Target, a PLAT domain-containing protein from metagenomes: MKQEFIRGSRKRFETTITDLSGNAQNPDAGTCFVRLEKGGIYNPDSTPWHLCSAVGGTGEFGADIWLQNSLTLGDWVARFKWEIAGVPDYDSFEFVLKRKDQPWVNRGGPRL

Starting antibody Fv: VH: EVQLQQSGPELVKPGASVKMSCKASGYTFTSYPMHWVKQKPGQGLEWIGYIYPGYGVIKYNEKFKGKATLTSDKSSSTAYMELSSLTSEDSAVYYCARLTGDHYWGQGTLVTVSA VL: DIVMTQSPATLSVTPGDRVSLSCRASQSLNNKNHWYRQKSHESPRLLIKYGKTRDSGIPSRFSGSGSGSDFTLSINSVEPEDVGVYYCQNSDELPLTFGSGTKLEIK

Structure prediction before any mutation:
Amino acid sequence: MKQEFIRGSRKRFETTITDLSGNAQNPDAGTCFVRLEKGGIYNPDSTPWHLCSAVGGTGEFGADIWLQNSLTLGDWVARFKWEIAGVPDYDSFEFVLKRKDQPWVNRGGPRL
Amino acid sequence: EVQLQQSGPELVKPGASVKMSCKASGYTFTSYPMHWVKQKPGQGLEWIGYIYPGYGVIKYNEKFKGKATLTSDKSSSTAYMELSSLTSEDSAVYYCARLTGDHYWGQGTLVTVSA
Amino acid sequence: DIVMTQSPATLSVTPGDRVSLSCRASQSLNNKNHWYRQKSHESPRLLIKYGKTRDSGIPSRFSGSGSGSDFTLSINSVEPEDVGVYYCQNSDELPLTFGSGTKLEIK
């Protein structure tokens, strides 16, 4: 099941970076980035690349991204990239961007 | 062959601004961050920040926010750094460098701030 | 910011000597340490990357060791052209930081 995120809020996007043996390790400094892509491909709706920072223990990297209300609702991919010893590597996960519910909209809108 | 060719020396007055260039050749400019490093005469190396042209990311050392402004021109494969409100503390050699994958350094741009 | 502490500040040697330059980081870098040599009036030159890997074109007399927070650059047999200042560098987190340098001189 895809994660659901609410537009108009700030959300932490994070990944765990590991070596080939599955041990956590940090990427080369300043090389970890995340971009949100509508439909899982780069397009004008995609966010800029955001630099990731350490958000926990070794290998835990992420960025807090403001999900602006101008973003298109629906299916998105968070795409991570980083380098270890100059070698690029990648991760991604899918999510659904939803509208922040309002009481009257959530109860069927104009019935008021 | 990879080369980072920097603009020539600058002699400037306090309070002015200076903009220097770093032209990259021999690799895909947009695929790597371009770093900038300061070295005062007879002193060590200090990281200013980087610009990642392909991703539109700029990151500054907090120490240099408001002092340095990094830009780039993808069509000419050239990175720029502007230093503002110059003082004698800004007199230094400024290097551009590629510091991921293979490492390459420009020859440095000497900035001298003199009344 | 990660502080890189180098020792000694100056090292005076005779050609043919084996020398070791020390670098300590204020926190673990794992293997994300680089070593540079800067000759007078030149740009820094990468010698050792990721703690132990020689850069292309670097003579085999240079070697790096250590990990975590303690790193050593060794020169097996110093040559006159090795005169210069040696810097270690943090590449584990931003800001990138450098040690204050070790000046290598010939007696």

The site centres on a target loop running from Q25 to T31, with F33, W49, L51, K81 and the stretch from E83 to G86 nearby. Antibody residues carry HC or LC for heavy or light chain and are numbered sequentially along each; all others are the target's.

At the start, HC Y50 hydrogen-bonds to the backbone of G30, while HC Y52, Y55, V57 and K59 cover the patch around F33 and W49. The light chain lies along N26 to G30 and reaches A85 and G86.

All structures and outcomes here come from a prediction model and may not match real binding. Each variant is built on the running best, initially the starting antibody, and its edits carry forward only if it takes that place.

## HC T100R, LC L94M

Q: HC T100 grazes target T31 and E83, and LC L94 rests on A29 and G30. Do HC T100R and LC L94M make association less stable?

A: Yes, it is predicted to be less stable, and no reliable pose emerges. Both side chains get longer and more flexible, which may suit a close fit poorly.

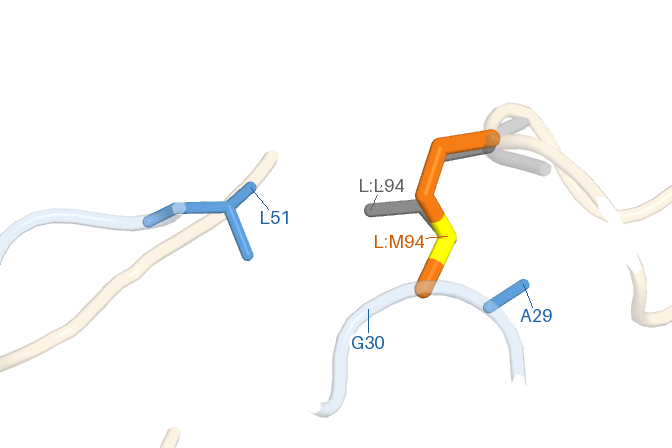
LC L94M overlaid on the earlier pose near A29, G30 and L51, with the old side chain gray, the new one orange and target residues blue. The close-ups each come from a single predicted structure, whose polar contacts are dashed; the text follows the consensus of the predictions, so the two can differ.

## HC Y55F, HC T100S, LC D92S

Q: HC Y55 lies against target W49 and K81, HC T100 grazes T31 and E83, and LC D92 hydrogen-bonds to N26. Would HC Y55F, HC T100S and LC D92S be a gain or a loss?

A: A predicted loss, with the pose uncertain. Serine may be too short to reach N26, though the three edits can't be separated.

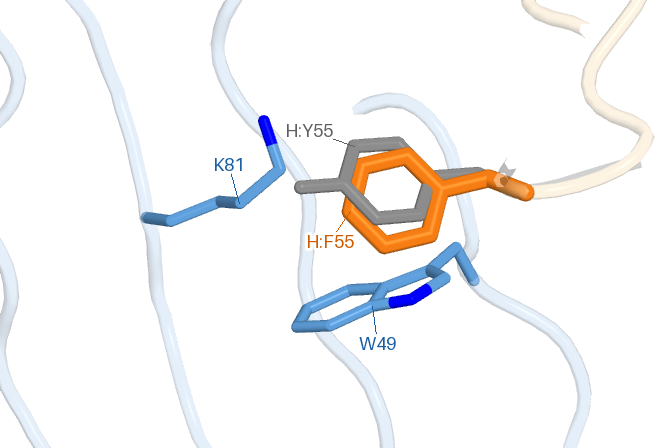
HC Y55F overlaid on the earlier pose near W49 and K81.

## LC Y50G, S91A, E93D

Q: LC Y50 touches target D28 and A85 and hydrogen-bonds to D28 and the G86 backbone. LC S91 bonds to A29 backbone to backbone, and LC E93 brushes A29. Assume LC Y50G, S91A and E93D are introduced. Is binding predicted to drop?

A: Yes, it is predicted to drop, and the complex can't be placed reliably. Glycine gives up both ring and hydroxyl, making LC Y50G the likeliest cause.

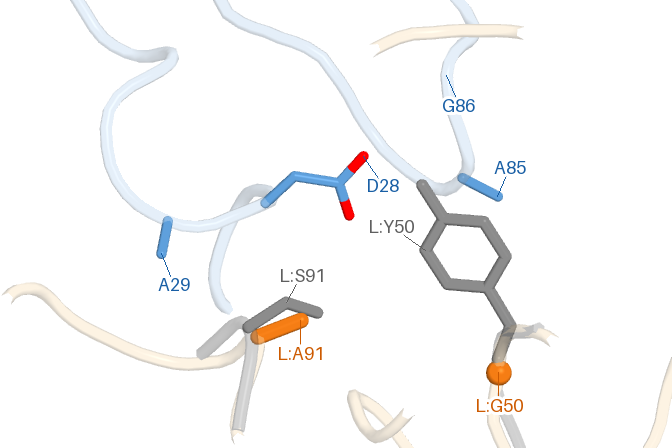
LC Y50G and S91A overlaid on the earlier pose near D28, A29, A85 and G86.

## HC Y52W, T100S

Q: HC Y52 leans on target F33, and HC T100 grazes T31 and E83. Do HC Y52W and T100S make association less stable?

A: Yes, modelled stability falls. One side chain grows and the other shrinks, but without a dependable pose the contacts offer no explanation.

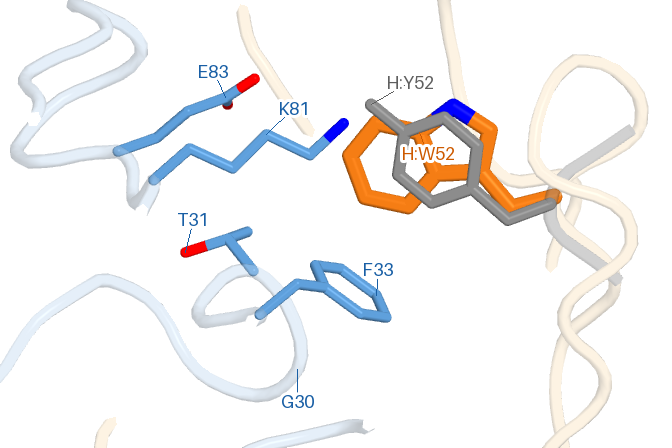
HC Y52W near G30, T31, F33, K81 and E83.

## HC Y55F, LC N30Q, LC D92A

Q: HC Y55 contacts target W49 and K81, LC N30 skims Q25, and LC D92 bonds to N26. Would HC Y55F, LC N30Q and LC D92A be a gain or a loss?

A: A computed loss, with no settled pose. Alanine's side chain cannot hydrogen-bond, so losing the link to N26 is one plausible cause.

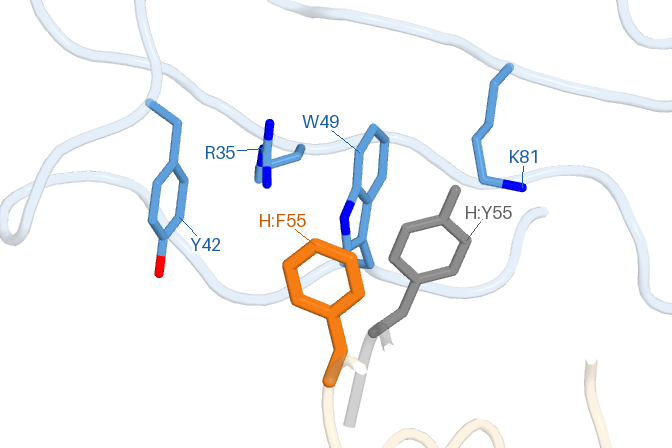
HC Y55F overlaid on the earlier pose near R35, Y42, W49 and K81.

## HC Y55G, LC L94K

Q: HC Y55 covers target W49 and K81, and LC L94 covers A29 and G30. With HC Y55G and LC L94K, is binding predicted to drop?

A: Yes, a drop is predicted, and the pose is unclear. Removing a ring and putting charge against a nonpolar stretch could each cost packing.

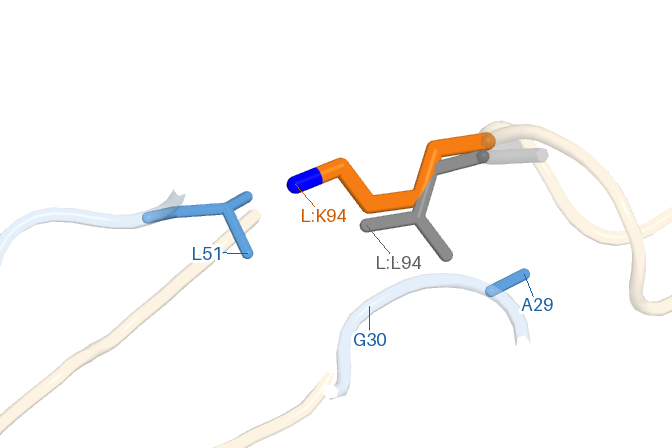
LC L94K overlaid on the earlier pose near A29, G30 and L51.

## HC V57A, LC S91R

Q: HC V57 sits against target F33 and W49, and LC S91 makes its backbone bond with A29. Do HC V57A and LC S91R make association less stable?

A: Yes, it is expected to be less stable, with no trustworthy pose. Alanine may leave a gap by the aromatics, and arginine may crowd the meeting backbones.

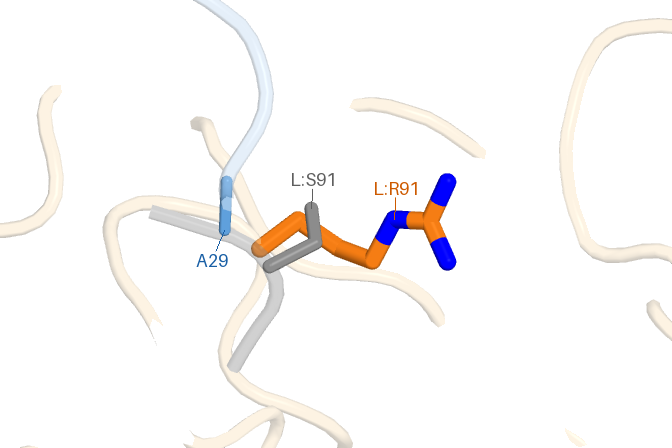
LC S91R overlaid on the earlier pose near A29.

## HC Y55F, V57F

Q: HC Y55 touches target W49 and K81, and HC V57 touches F33 and W49. Would HC Y55F and V57F be a gain or a loss?

A: A large predicted gain, and this becomes the running best. HC F55 keeps its contacts and adds F33, while HC F57 holds F33 and trades W49 for L51. Two nonpolar rings probably cover this hydrophobic patch more fully. HC Y55F also appeared in two losing variants, so the benefit may come from HC F57 or the pairing.

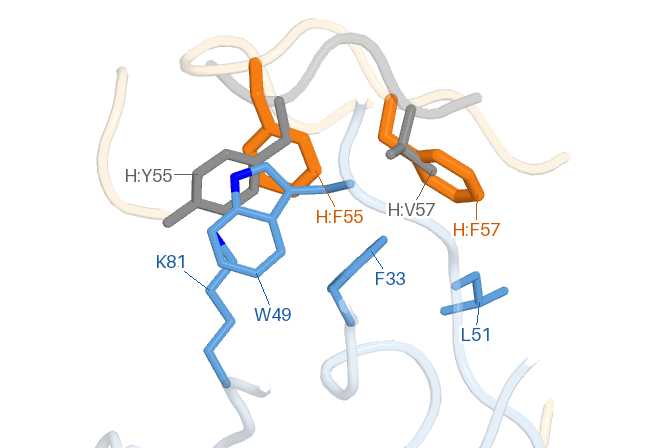
HC Y55F and V57F near F33, W49, L51 and K81.

## LC R54L, S91N, D92N

Q: LC R54 has no lasting target contact, LC S91 bonds to the A29 backbone, and LC D92 to N26. Assume LC R54L, S91N and D92N are introduced. Is binding predicted to drop?

A: No, it is predicted to rise, and all three edits join the running best. Both bonds persist and LC L54 stays off the target, so these contacts don't explain the gain. Removing a negative charge near target D28 might help.

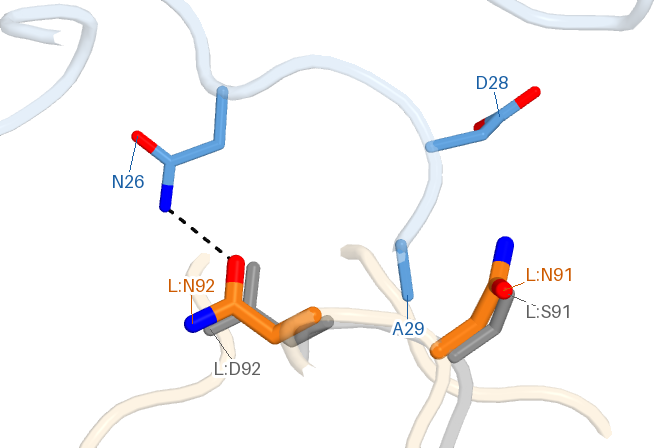
LC D92N and S91N near N26, D28 and A29.

## HC Y52W, G54E

Q: HC Y52 rests on target F33, while HC G54 makes no regular contact. Do HC Y52W and G54E make association less stable?

A: Yes, predicted stability falls. HC W52 keeps F33 and adds T31, and HC E54 finds no partner. The contacts don't account for the loss; perhaps the antibody loop needs glycine's flexibility.

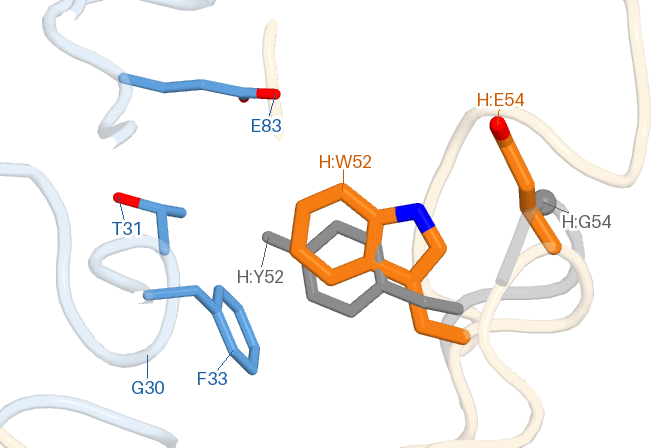
HC Y52W and G54E near G30, T31, F33 and E83.

## HC Y52W, G56D, T100S

Q: HC Y52 contacts target F33, HC G56 has no steady partner, and HC T100 brushes T31, E83 and G86. Would HC Y52W, G56D and T100S be a gain or a loss?

A: Neither, by prediction, so the running best stands. HC W52 and S100 only graze E83, and HC D56 stays clear. HC F55 and F57 may cover F33 well enough to compensate.

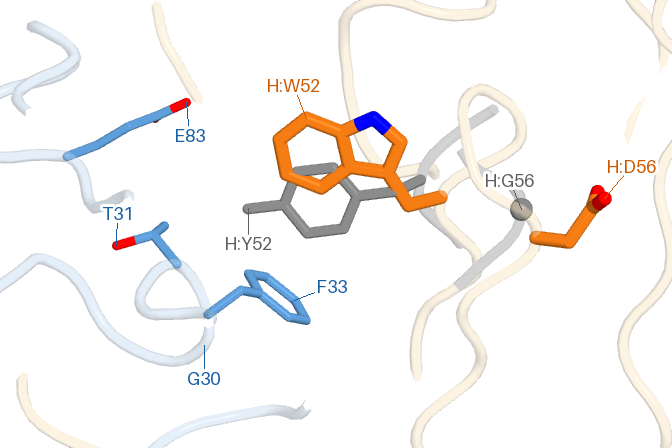
HC Y52W and G56D near G30, T31, F33 and E83.

## LC K32V, Y50H

Q: LC K32 lies along target N26 and P27, bonds to the N26 backbone and forms a salt bridge with D28. LC Y50 touches and hydrogen-bonds to both D28 and A85. With LC K32V and Y50H, is binding predicted to drop?

A: Yes, it is predicted to drop sharply, leaving no reliable pose. Valine has no charge and histidine has less reach than tyrosine, so D28 probably loses both partners.

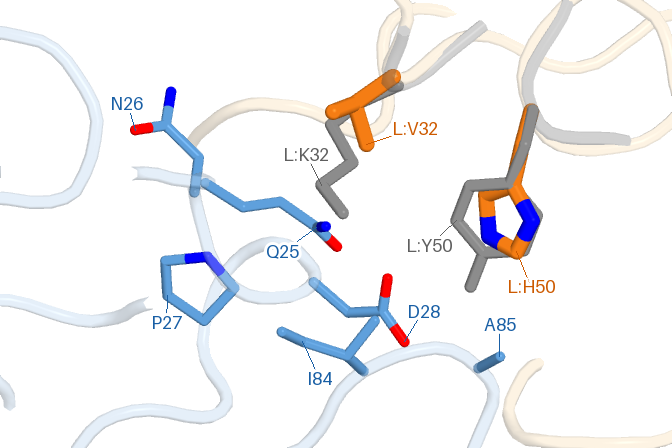
LC Y50H and K32V overlaid on the earlier pose near Q25 to D28, I84 and A85.

## HC Y52W, HC G101Y, LC N33L

Q: HC Y52 meets target F33, HC G101 skims A85 and G86, and LC N33 has no steady contact. Do HC Y52W, HC G101Y and LC N33L make association less stable?

A: No, computed stability is about the same, and the edits are dropped. HC W52 adds T31, HC Y101 settles against A85, and LC L33 stays off the target. LC Y50 loses its bond to the A85 backbone, which may offset the extra packing.

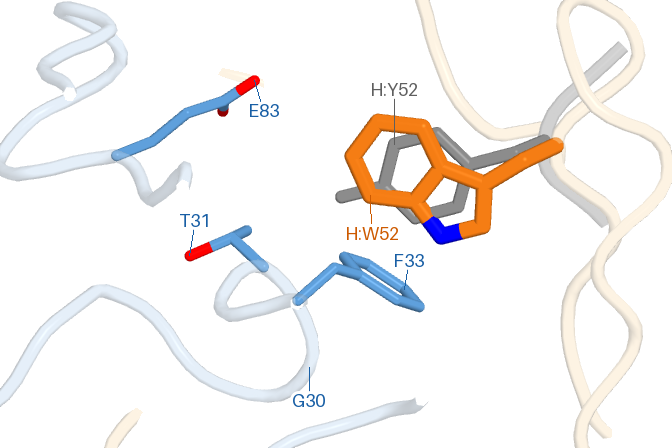
HC Y52W near G30, T31, F33 and E83.

## HC F55V, HC T100H, LC L96D

Q: HC F55 spans target F33, W49 and K81, HC T100 brushes T31, E83 and G86, and LC L96 grazes A29. Would HC F55V, HC T100H and LC L96D be a gain or a loss?

A: A large predicted loss, with the pose unresolved. Valine likely cannot span the ring's patch, and aspartate may bury an unpaired charge. Histidine's bulk could contribute too.

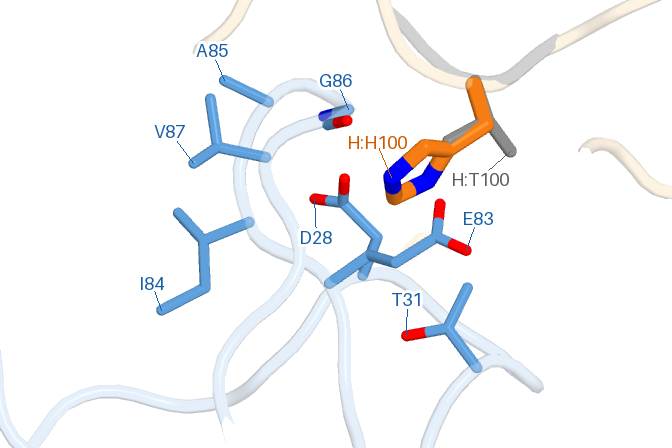
HC T100H overlaid on the earlier pose near D28, T31 and E83 to V87.

## HC Y52F, LC Y50W, LC N92Q

Q: HC Y52 leans on target F33, LC Y50 bonds to D28 and the A85 backbone, and LC N92 to N26. Assume HC Y52F, LC Y50W and LC N92Q are introduced. Is binding predicted to drop?

A: Yes, a steep drop is predicted. HC F52 and LC Q92 keep their contacts. LC W50 still lies against D28 and A85 but makes neither hydrogen bond, suggesting that this position needs tyrosine's hydroxyl as well as a ring.

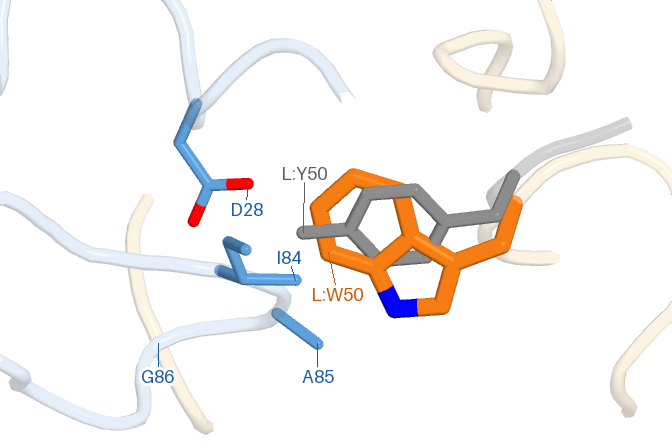
LC Y50W near D28, I84, A85 and G86.

## HC Y52I, LC N91L

Q: HC Y52 contacts target F33, and LC N91 pairs its backbone with that of A29. Do HC Y52I and LC N91L make association less stable?

A: Yes, far less stable in the model, with no convincing pose. Branched isoleucine may fit F33 worse than a flat ring, and leucine may disturb the backbone pairing.

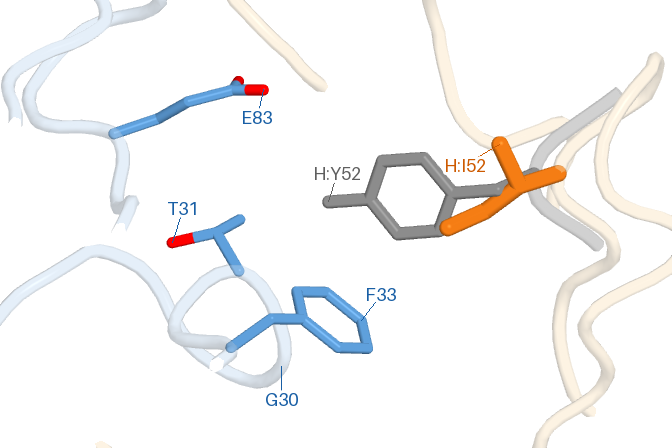
HC Y52I overlaid on the earlier pose near G30, T31, F33 and E83.

## HC Y52W, T100S on the current background

Q: HC Y52 rests on target F33, and HC T100 grazes T31, E83 and G86. Would HC Y52W and T100S now be a gain or a loss?

A: Neither is predicted, so the running best stays. HC W52 touches T31 and F33, and HC S100 hydrogen-bonds to E83, for no net benefit. This pair hurt the starting antibody, so the improved interface may be more forgiving.

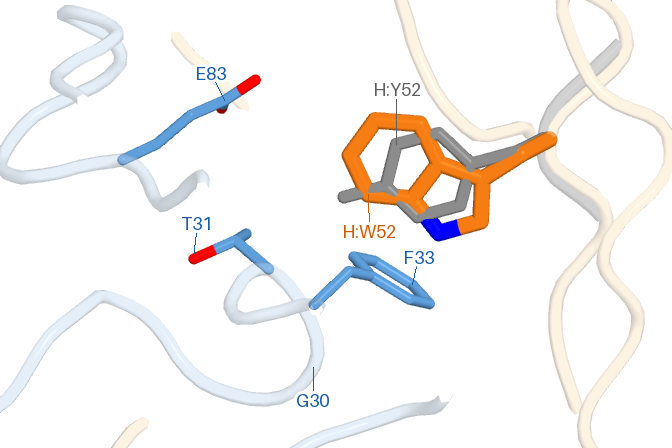
HC Y52W near G30, T31, F33 and E83.

## HC Y52G, LC N30A

Q: HC Y52 sits against target F33, and LC N30 skims N26 and T58. With HC Y52G and LC N30A, is binding predicted to drop?

A: Yes, it is predicted to drop a long way. Both positions lose contact, and HC F55 leaves F33 too. LC K32 gains packing against D28, and LC Y50 shifts its backbone bond from A85 to G86. The ring at HC 52 probably helps seat its neighbours around F33.

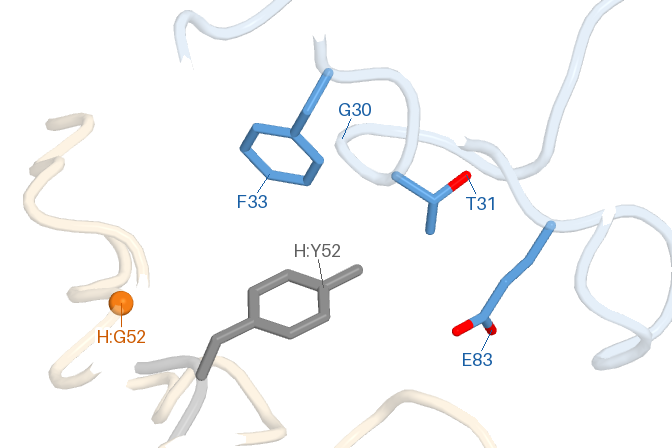
HC Y52G near G30, T31, F33 and E83.

## What this target wants

The overall best carries HC Y55F and V57F with LC R54L, S91N and D92N. It is predicted to bind far better than the start, with moderate confidence in the modelled interface.

Its sequence: VH: EVQLQQSGPELVKPGASVKMSCKASGYTFTSYPMHWVKQKPGQGLEWIGYIYPGFGFIKYNEKFKGKATLTSDKSSSTAYMELSSLTSEDSAVYYCARLTGDHYWGQGTLVTVSA VL: DIVMTQSPATLSVTPGDRVSLSCRASQSLNNKNHWYRQKSHESPRLLIKYGKTLDSGIPSRFSGSGSGSDFTLSINSVEPEDVGVYYCQNNNELPLTFGSGTKLEIK

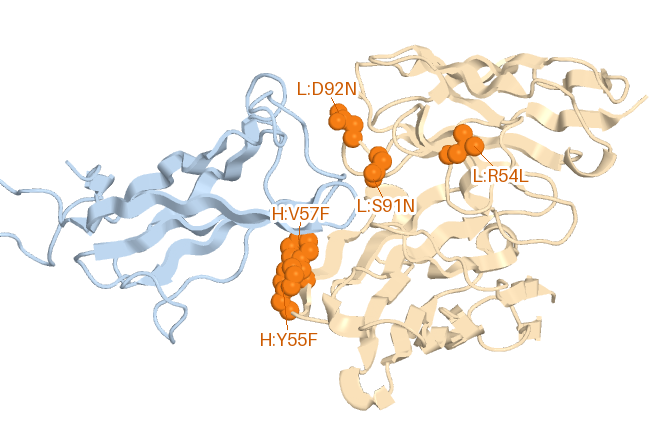
The final complex, with the target pale blue, the binder pale orange and the side chains that differ from the start as orange spheres.

On the heavy chain, the predictions favor aromatic rings over target F33, W49, L51 and K81: tyrosine at HC 52 and phenylalanine at HC 55 and 57. Tryptophan at HC 52 is sometimes tolerated but is never part of a gain. HC Y50, never edited, holds the G30 backbone.

On the light chain, they favor polar partners for the target loop. LC K32 supplies a positive charge and LC Y50 a hydroxyl for D28. LC N91 pairs with the A29 backbone, LC N92 bonds to N26, and nonpolar LC L94 covers A29 and G30.

The predictions argue against small or aliphatic replacements for the rings at HC 52 and 55, stripping D28 or N26 of partners, and adding charge beside A29. Every variant combines edits, so these preferences for single positions remain inferences.